# Nanobody changes at the surface of a PIG-L family deacetylase

The surface this nanobody covers on its target, a PIG-L family deacetylase from the Terrabacteria group, is made of two helical stretches, a short strand and the adjoining loops. It mixes charged side chains with aromatic and aliphatic ones. All structures and outcomes here come from computer prediction, and none has been measured in an experiment.

Target sequence: MSNRDDVVIEKWDSSKSGEGRVFAAVFAHSDDLAIFAGGTIMKLISEGYTGYFIKTTNDEMDSYDLSFAETIYRIAKETDDVVEYLKLNKLYSLDYKNHYLEHSQLTEIRHRLITLFRFLKVDTVITFDPWGHYEENPDHYITAHAVETASWTAGRQLDLPELKDMGLHPKFITRKYLVARGPQLVNRVVDISPVAAQKLECMKLHVTPMDNMYRTYLDLHPGAEITQDEFVESEFLQKADPVYGVDYVEKFHYIDETDSFSFMRNQQS

Starting nanobody: EVQLVESGGGVVQPGGSLRLSCVASRIDISSNFMAWYRQTPGNQRDWLATIIGGDSINYADSVKGRFTVSRDNAKNTVYLQMNSLRPEDTALYYCRDVFYGYWGQGTLVTVSS

This is the structural model for those sequences.
């Protein structure tokens, strides 16, 4: 990473370079998937990846004013629709309490993730950046930290070695798409222009959280004359900086351990 | 404290079938990894199958195609359906919680002609 100022523009590839590859999209909440990486997920699946969604929380607070039980129920059904729409193979929910992930034992979350990564034979993760800036949501940064350690230790022989008895063998996770909510550490953008409309369609399947965000927006902006559809598009599908030469992007802090792994993190290159 | 209670063992003829149950308390099997093992006298426990939440299951080669794991989340119970049983399947059968390492007491299966 000797020229971290360079931003790689990842464009759509008609080859099946993802055949035999497995990604896990690990996020805290149902809607995080589409918001931060929906286009990238569609791209990887089009390239032949098998994809999984691992959700760390139960979403119970991601409605405007429904009861906790009704929120969980509705979002679970909406998440099933999203998994089907994106052609993800399966959802695994860890069901920690929404907004309270920092209360959970980080080691427990890590161990559940290592077990899933080995079981699913994951080689690629898509998740929050543990180095990320401006994260107010504890569910996001605790998820990021758990995945950081789990993706490192999933390949190590002495981390949870007893899982071998169960046929769950160490496997390195070498490709990491770490979602950037700000400009810091962005070194890769994915061209999602071919699926921009499909990303928007996918986000509208998240009926409950979109209603929550829209009504919260109206509370913060009295007198706003924007429909929910306009709100969703303006917030989550913005035109890319013209410097990228493509209409829509998703931005990442990207790491490929097979090319750049170093104990010192390639300080000289 | 976590408790795992196996049941359903018994005596069966070769080629027969049995269904074992593992009822869990104080852990939620729907979000946990649950495994089945068996043990013969003087030997270590052999892994048979692991179920993750949902229908994701991994089987040992020795039982693949003959044994099926399933679960009932409402009853917090994991099942082991054993078909085409052979005398070498005679053992004490255990379920296990993978994350915390708890074991049940075991249920005896005897396959004899």
């Amino acid at each position: 990473m000797s020229n971290r100022d360079d931003v790689v523009i990842e464009k759509w590839d008609s080859s099946k370079s993802g055949e035999g590859r497995v990604f896990a999209a690990v996020f805290a909440h149902s809607d995080d998937l589409a918001i931060f990486a929906g286009g990238t997920i569609m791209k990887l699946i089009s390239e032949g990846y098998t994809g999984y969604f691992i959700k760390t929380t139960n979403d119970e607070m991601d409605s405007y004013d429904l009861s906790f039980a009704e929120t969980i129920y509705r979002i679970a059904k909406e998440t099933d629709d999203v998994v089907e729409y994106l052609k993800l193979n399966k959802l695994y929910s860890l069901d920690y309490k929404n907004h309270y992930l920092e209360h959970s034992q980080l080691t427990e979350i890590r161990h559940r993730l290592i077990t899933l990564f080995r079981f699913l034979k994951v080689d690629t993760v898509i998740t929050f950046d543990p180095w990320g800036h401006y994260e107010e949501n504890p569910d996001h940064y605790i998820t990021a930290h758990a995945v950081e350690t789990a993706s490192w230790t999933a390949g190590r022989q002495l981390d949870l070695p007893e899982l071998k008895d169960m046929g769950l063998h160490p496997k390195f996770i070498t490709r990491k798409y770490l979602v950037a909510r700000g400009p810091q550490l962005v070194n890769r953008v994915v061209d999602i222009s071919p699926v921009a409309a499909q990303k928007l369609e996918c986000m509208k399947l998240h009926v409950t959280p979109m209603d929550n965000m829209y009504r919260t927006y109206l509370d913060l902006h009295p007198g706003a004359e924007i429909t929910q559809d306009e709100f969703v598009e303006s917030e989550f599908l913005q035109k890319a900086d013209p410097v990228y030469g493509v209409d829509y992007v998703e931005k990442f802090h990207y790491i490929d351990e097979t090319d750049s792994f170093s104990f010192m993190r390639n300080q000289q290159s | 404290e976590v408790q795992l209670v196996e049941s359903g063992g018994g005596v069966v003829q070769p080629g027969g079938s049995l269904r074992l149950s593992c009822v869990a308390s104080r852990i939620d099997i729907s979000s946990n990894f649950m495994a089945w093992y068996r043990q013969t006298p003087g030997n270590q426990r052999d892994w048979l199958a692991t179920i993750i939440g949902g229908d994701s299951i991994n089987y040992a080669d020795s039982v693949k195609g003959r044994f099926t794991v399933s679960r009932d989340n409402a009853k917090n119970t994991v099942y082991l359906q054993m078909n085409s049983l052979r005398p070498e399947d005679t053992a004490l059968y255990y379920c296990r919680d993978v994350f915390y390492g708890y074991w049940g007491q075991g249920t005896l299966v005897t396959v004899s002609s």

Residues are numbered sequentially along each chain, without an antibody numbering scheme. Each mutant is made from, and compared with, the working design, meaning the best one so far. The starting nanobody, which has no reliably predicted binding position, fills that role first.

## Ser31Arg/Ser56Asp

Q: What happens with Ser31Arg in CDR1 and Ser56Asp in CDR2?

A: The pair is computed to be favorable and enters the working design. The nanobody now settles into a defined position. Its Asp56 forms a salt bridge with the target's Lys90, hydrogen-bonds to Tyr92, and rests against those residues and Phe119. Its Arg31 lies on the target's Tyr96, though near the like charge of Arg112. An acid suits the lysine well, but the changes come together, so neither can claim the credit alone.

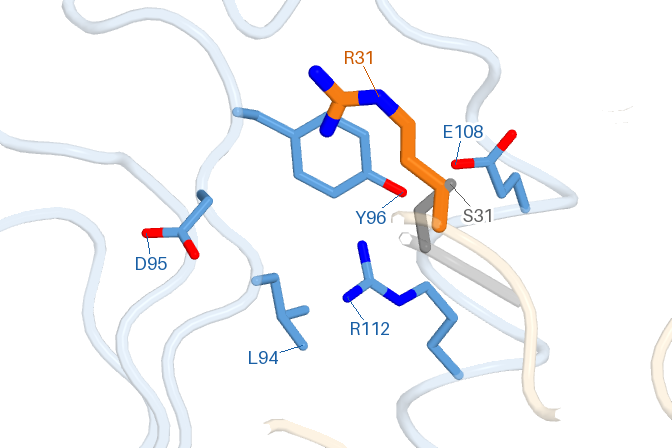
Ser31Arg near target Leu94, Asp95, Tyr96, Glu108 and Arg112, with the old binder laid onto the new pose; close-ups show the old side chain in gray, the new in orange and target residues in blue. In every panel, a dashed line is a polar contact in that particular model; the description keeps to bonds found in a majority of the models.

## Phe99Leu

Q: How does Phe99Leu in CDR3 fare?

A: It is expected to enhance affinity and is kept. Phe99 lies against the target's Thr107, Glu108 and His111. Leucine gives up Thr107, retains the others, and adds a hydrogen bond from its backbone to His111. The smaller side chain may let the loop sit better against the helix in this design.

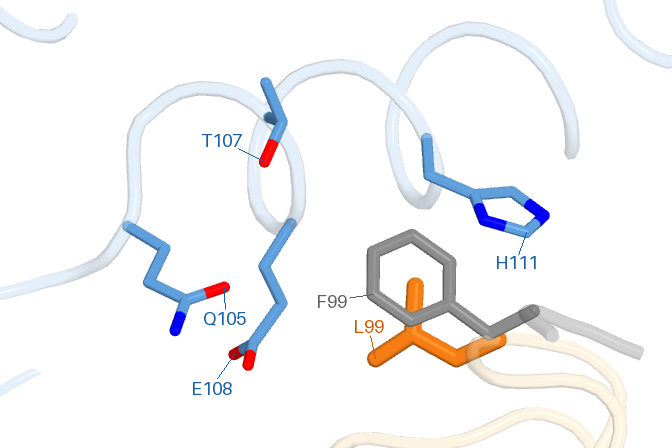
Phe99Leu with target Gln105, Thr107, Glu108 and His111.

## Val98Tyr

Q: What does Val98Tyr do in CDR3?

A: It brings a large predicted loss, so valine stays. Val98 touches the target's Met166, while tyrosine also reaches Leu163 and Thr115, hydrogen-bonding to the latter. These added contacts do not explain the result. One possibility is that the ring is too bulky to fit without disturbing its neighbors.

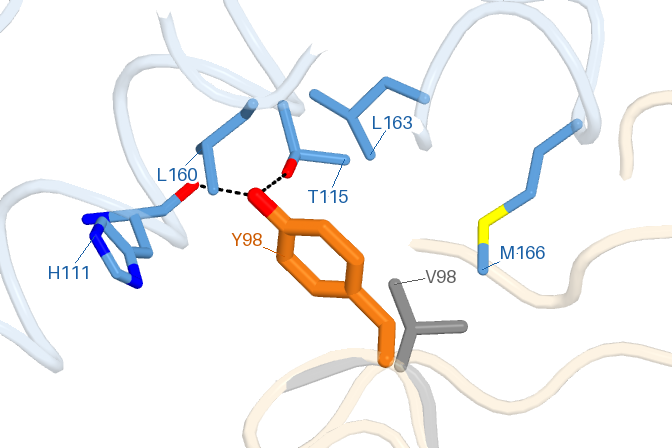
Val98Tyr with target His111, Thr115, Leu160, Leu163 and Met166.

## Gly53Pro/Tyr100Arg

Q: What comes of Gly53Pro in CDR2 together with Tyr100Arg in CDR3?

A: The combination is computed to be strongly unfavorable and is dropped. Like the glycine, Pro53 only grazes the target's Tyr92, and it also brushes Arg112. Arg100 replaces the tyrosine's hydrogen bond to target Glu108 with a salt bridge. Elsewhere, the binder's Asp55 loses its salt bridge to Lys90, and its Leu99 comes off Glu108. Proline may constrain CDR2 awkwardly, or arginine may shift CDR3; this mutant cannot tell them apart.

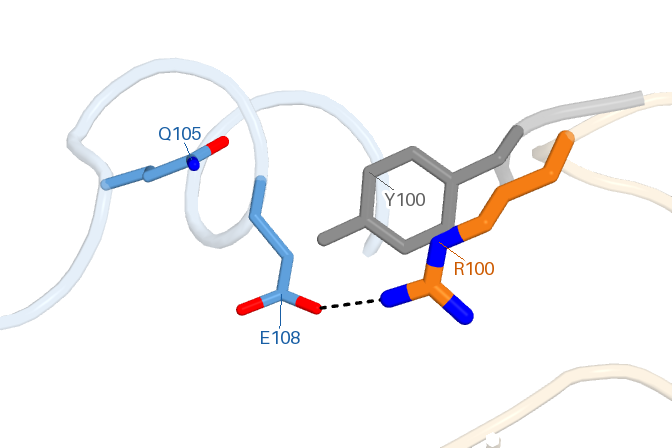
Tyr100Arg with target Gln105 and Glu108.

## Gly53Ile

Q: What is the effect of Gly53Ile in CDR2?

A: The result is a predicted gain, and Ile53 is carried forward. Where glycine hardly meets the target's Tyr92, isoleucine packs against both Tyr92 and Leu116, plausibly covering a hydrophobic patch that was left open. The binder's Arg31 also gains a salt bridge to Glu108, its Gly54 a backbone hydrogen bond to Lys90, and its Asn58 a contact with Phe119. The Asp55 salt bridge to Lys90 disappears here too, so it seems dispensable.

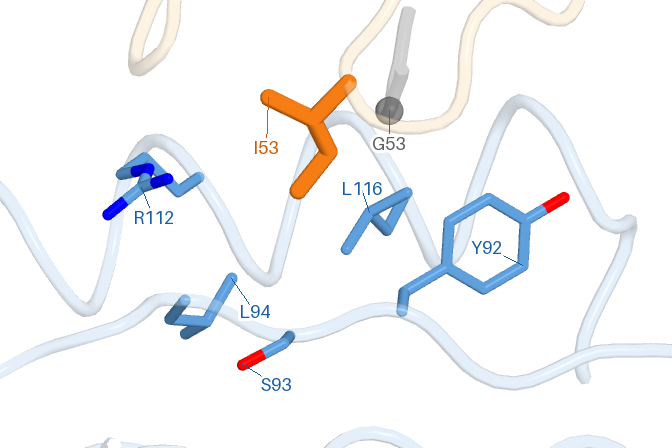
Gly53Ile with target Tyr92, Ser93, Leu94, Arg112 and Leu116.

## Thr50Tyr

Q: How does the design respond to Thr50Tyr in CDR2?

A: This change is computed to be favorable and joins the working design. Threonine scarcely reaches the target's Met166, whereas the tyrosine ring spans Phe119, Met166 and Leu168. Burying this nonpolar cluster is the likely benefit. The binder's Phe33 also picks up Leu163. Its Arg31 leaves Tyr96, Glu108 and the backbone of Asp95, and instead lies against Asp95 in a salt bridge.

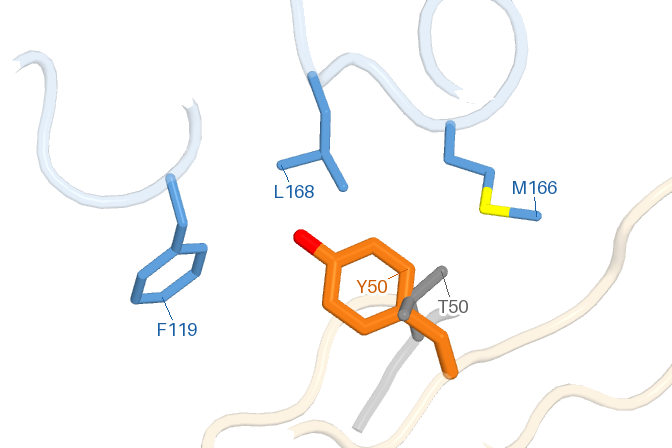
Thr50Tyr with target Phe119, Met166 and Leu168.

## Ile53Ser

Q: What follows from Ile53Ser in CDR2?

A: Affinity is expected to fall sharply, and isoleucine is retained. In the working design, Ile53 now leans on the target's Leu94. Serine trades that for a hydrogen bond to Arg112. The binder's Arg31 moves from Asp95 back to Tyr96, bonding through its backbone to Arg112 but also approaching its positive charge. Together with the glycine comparison, this suggests that position 53 needs hydrophobic bulk more than a polar bond.

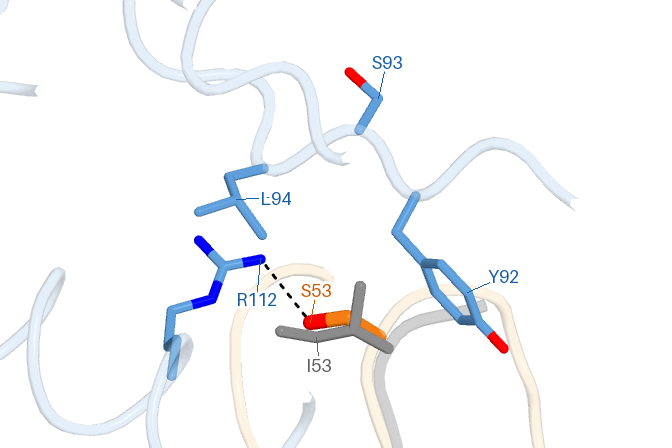
Ile53Ser with target Tyr92, Ser93, Leu94 and Arg112.

## Phe33Leu/Leu99Tyr

Q: What do Phe33Leu in CDR1 and Leu99Tyr in CDR3 do together?

A: They are expected to enhance affinity, and both are adopted. Leu33 keeps the phenylalanine's contacts with target Leu163 and Met166 but releases Thr115 and Leu168. By now Leu99 sits against the target's His111, Arg112 and Leu160. Tyrosine preserves that packing and adds hydrogen bonds to Thr115 and the His111 backbone.

Elsewhere, the binder's Ser30 backbone bonds to Arg112, Arg31 shifts from Asp95 to Tyr96 and Glu108, and Tyr100 loses its hydrogen bond to Glu108. The smaller Leu33 may make room for Tyr99 near Thr115, though neither change is tested alone.

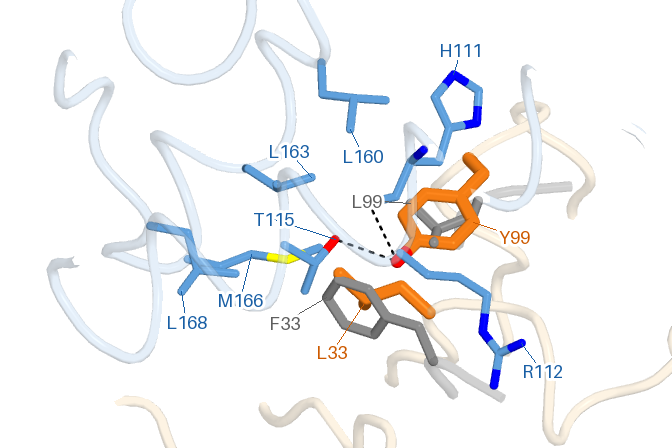
Leu99Tyr and Phe33Leu with target His111, Arg112, Thr115, Leu160, Leu163, Met166 and Leu168.

## Tyr99Asp

Q: Where does Tyr99Asp in CDR3 lead?

A: It leads to a predicted loss and is set aside. Aspartate only skims the target's His111, Arg112 and Thr115, without the tyrosine's packing or hydrogen bonds, and forms no salt bridge with the arginine. It is probably too short and polar to fill the site. The binder's Arg31, Asn32 and Tyr100 find new hydrogen bonds, but Ser30 loses its bond to Arg112, and Arg31 no longer rests on Tyr96 and Glu108.

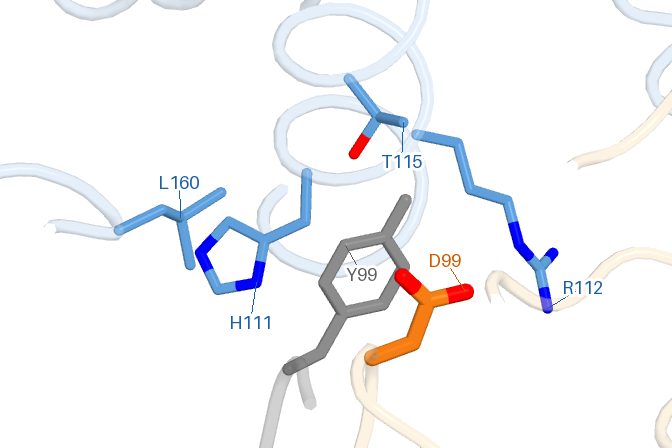
Tyr99Asp with target His111, Arg112, Thr115 and Leu160.

## Tyr100His

Q: What about Tyr100His in CDR3?

A: Predicted affinity is essentially unchanged, and the working design keeps its tyrosine. Tyr100 lies against the target's His111, while histidine makes no lasting contact with the target. That packing therefore appears to contribute little.

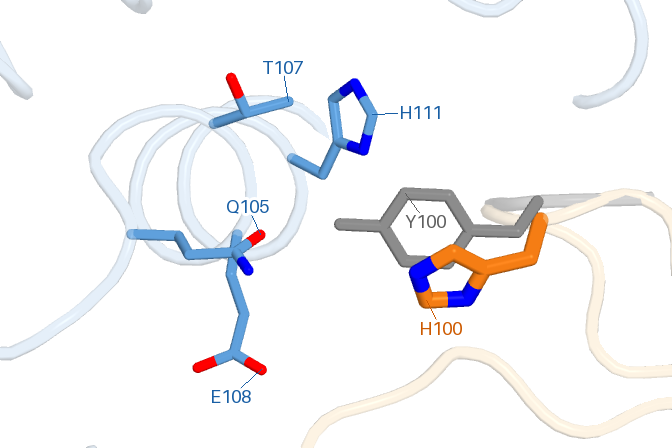
Tyr100His with target Gln105, Thr107, Glu108 and His111.

## Ala35Tyr

Q: How does Ala35Tyr in CDR1 turn out?

A: It is computed to be highly unfavorable, so alanine remains. Ala35 just reaches the target's Met166, and tyrosine packs against it. However, the binder's Ser30 loses its bond to Arg112, and Arg31 abandons Glu108 for hydrogen bonds involving Leu94, Asp95 and Arg112. Several binder side chains already surround Met166, so another ring may crowd the site and displace CDR1.

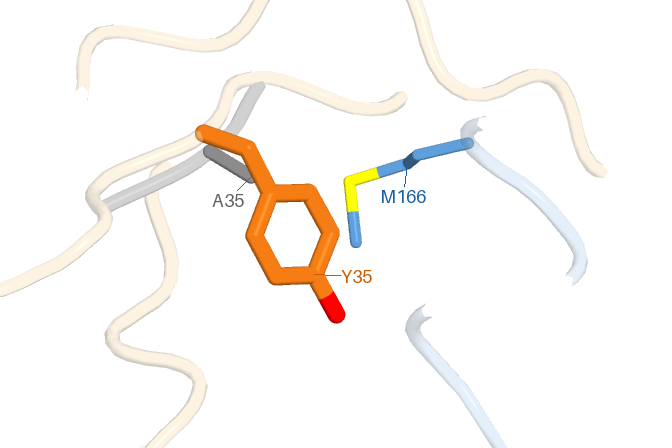
Ala35Tyr with target Met166.

## Tyr50Glu/Gly54Ala

Q: What results from Tyr50Glu and Gly54Ala, both in CDR2?

A: The predicted loss is large, and neither change is kept. The mutant has no dependable binding position, so its contacts cannot be read. In the working design, Tyr50 covers the target's Phe119, Met166 and Leu168, and the Gly54 backbone bonds to Lys90. A charge would suit that nonpolar cluster poorly, and alanine could restrict the turn, but their shares of the loss are unknown.

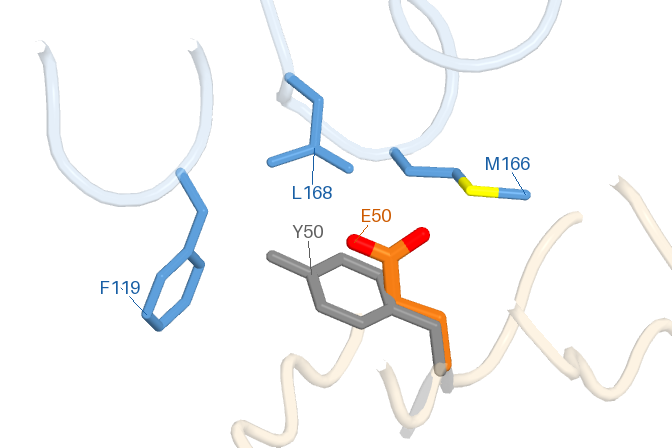
Tyr50Glu with target Phe119, Met166 and Leu168, the mutant laid onto the earlier design's pose.

## Asp56Ser/Tyr99Phe

Q: What happens with Asp56Ser in CDR2 and Tyr99Phe in CDR3?

A: Together they are expected to reduce affinity and are not carried forward. Ser56 still hydrogen-bonds to the target's Tyr92 and touches Phe119, but lacks the Lys90 salt bridge and the packing on Tyr92. Phe99 lies against target His111, Arg112, Thr115 and Leu160 without the tyrosine's hydrogen bonds. The binder's Arg31 also loses its Glu108 salt bridge, and Leu33 slips off Met166. The missing polar links probably matter, although the cost cannot be assigned to either change.

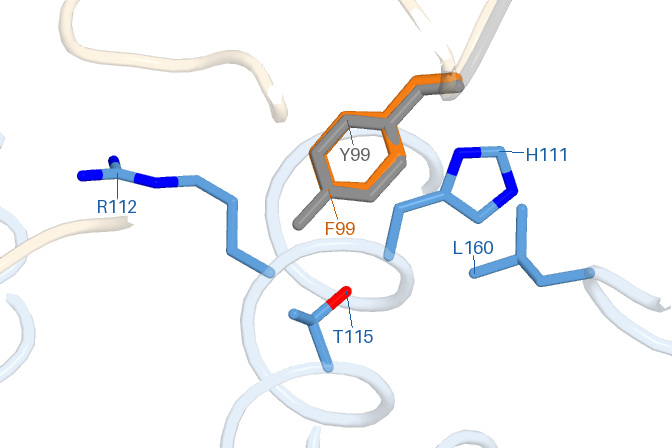
Tyr99Phe with target His111, Arg112, Thr115 and Leu160.

## Gly54Arg

Q: What does Gly54Arg do in CDR2?

A: The change is computed to be unfavorable, and glycine stays. Arginine hydrogen-bonds to the backbone of target Leu91, in place of the glycine's backbone bond to Lys90. Next door, the binder's Ile52 comes away from Thr115 and Ile53 from Leu94. A side chain here may distort the turn that holds both isoleucines against the target, which would also fit the mutant containing Ala54.

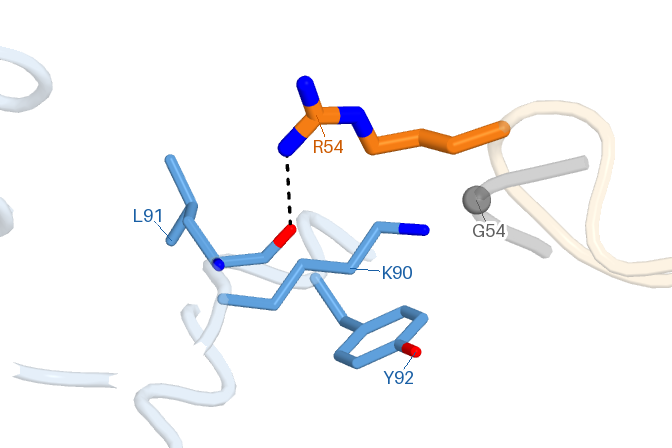
Gly54Arg with target Lys90, Leu91 and Tyr92.

## The resulting design

The best design overall carries Ser31Arg/Phe33Leu/Thr50Tyr/Gly53Ile/Ser56Asp/Phe99Tyr. It shows a large predicted gain over the start, and its interface is modelled with confidence.

Final nanobody: EVQLVESGGGVVQPGGSLRLSCVASRIDISRNLMAWYRQTPGNQRDWLAYIIIGDDINYADSVKGRFTVSRDNAKNTVYLQMNSLRPEDTALYYCRDVYYGYWGQGTLVTVSS

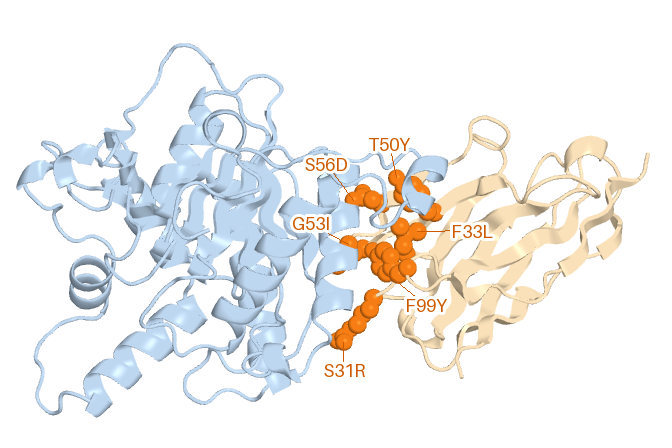
The whole final complex, with the target in pale blue, the binder in pale orange and the side chains that differ from the start as orange spheres.

## What this target wants from a binder

The predictions favor hydrophobic cover from CDR2: an aromatic ring at binder position 50 over the target's Phe119, Met166 and Leu168, and an aliphatic side chain at 53 against Leu94 and Leu116. The binder's Ile52 adds packing on Thr115 and Phe119, while its Leu33, Val98 and framework residues Tyr37 and Trp47 gather around Met166.

They also favor tyrosine at binder position 99, alongside Leu33, where it both packs and hydrogen-bonds along the target's His111 to Thr115 stretch. An acid at 56 pairs with target Lys90, and arginine at 31 with Glu108, although the arginine changes partners readily and neither is tested alone. Position 100 tolerates histidine.

The predictions argue against large rings at binder positions 35 and 98, short polar side chains at 53 and 99, and replacing Gly54. Proline at 53, arginine at 100 and glutamate at 50 are suspect, but appear only in paired changes. A new hydrogen bond or salt bridge is no guarantee of a predicted gain, especially when it comes at the cost of existing packing.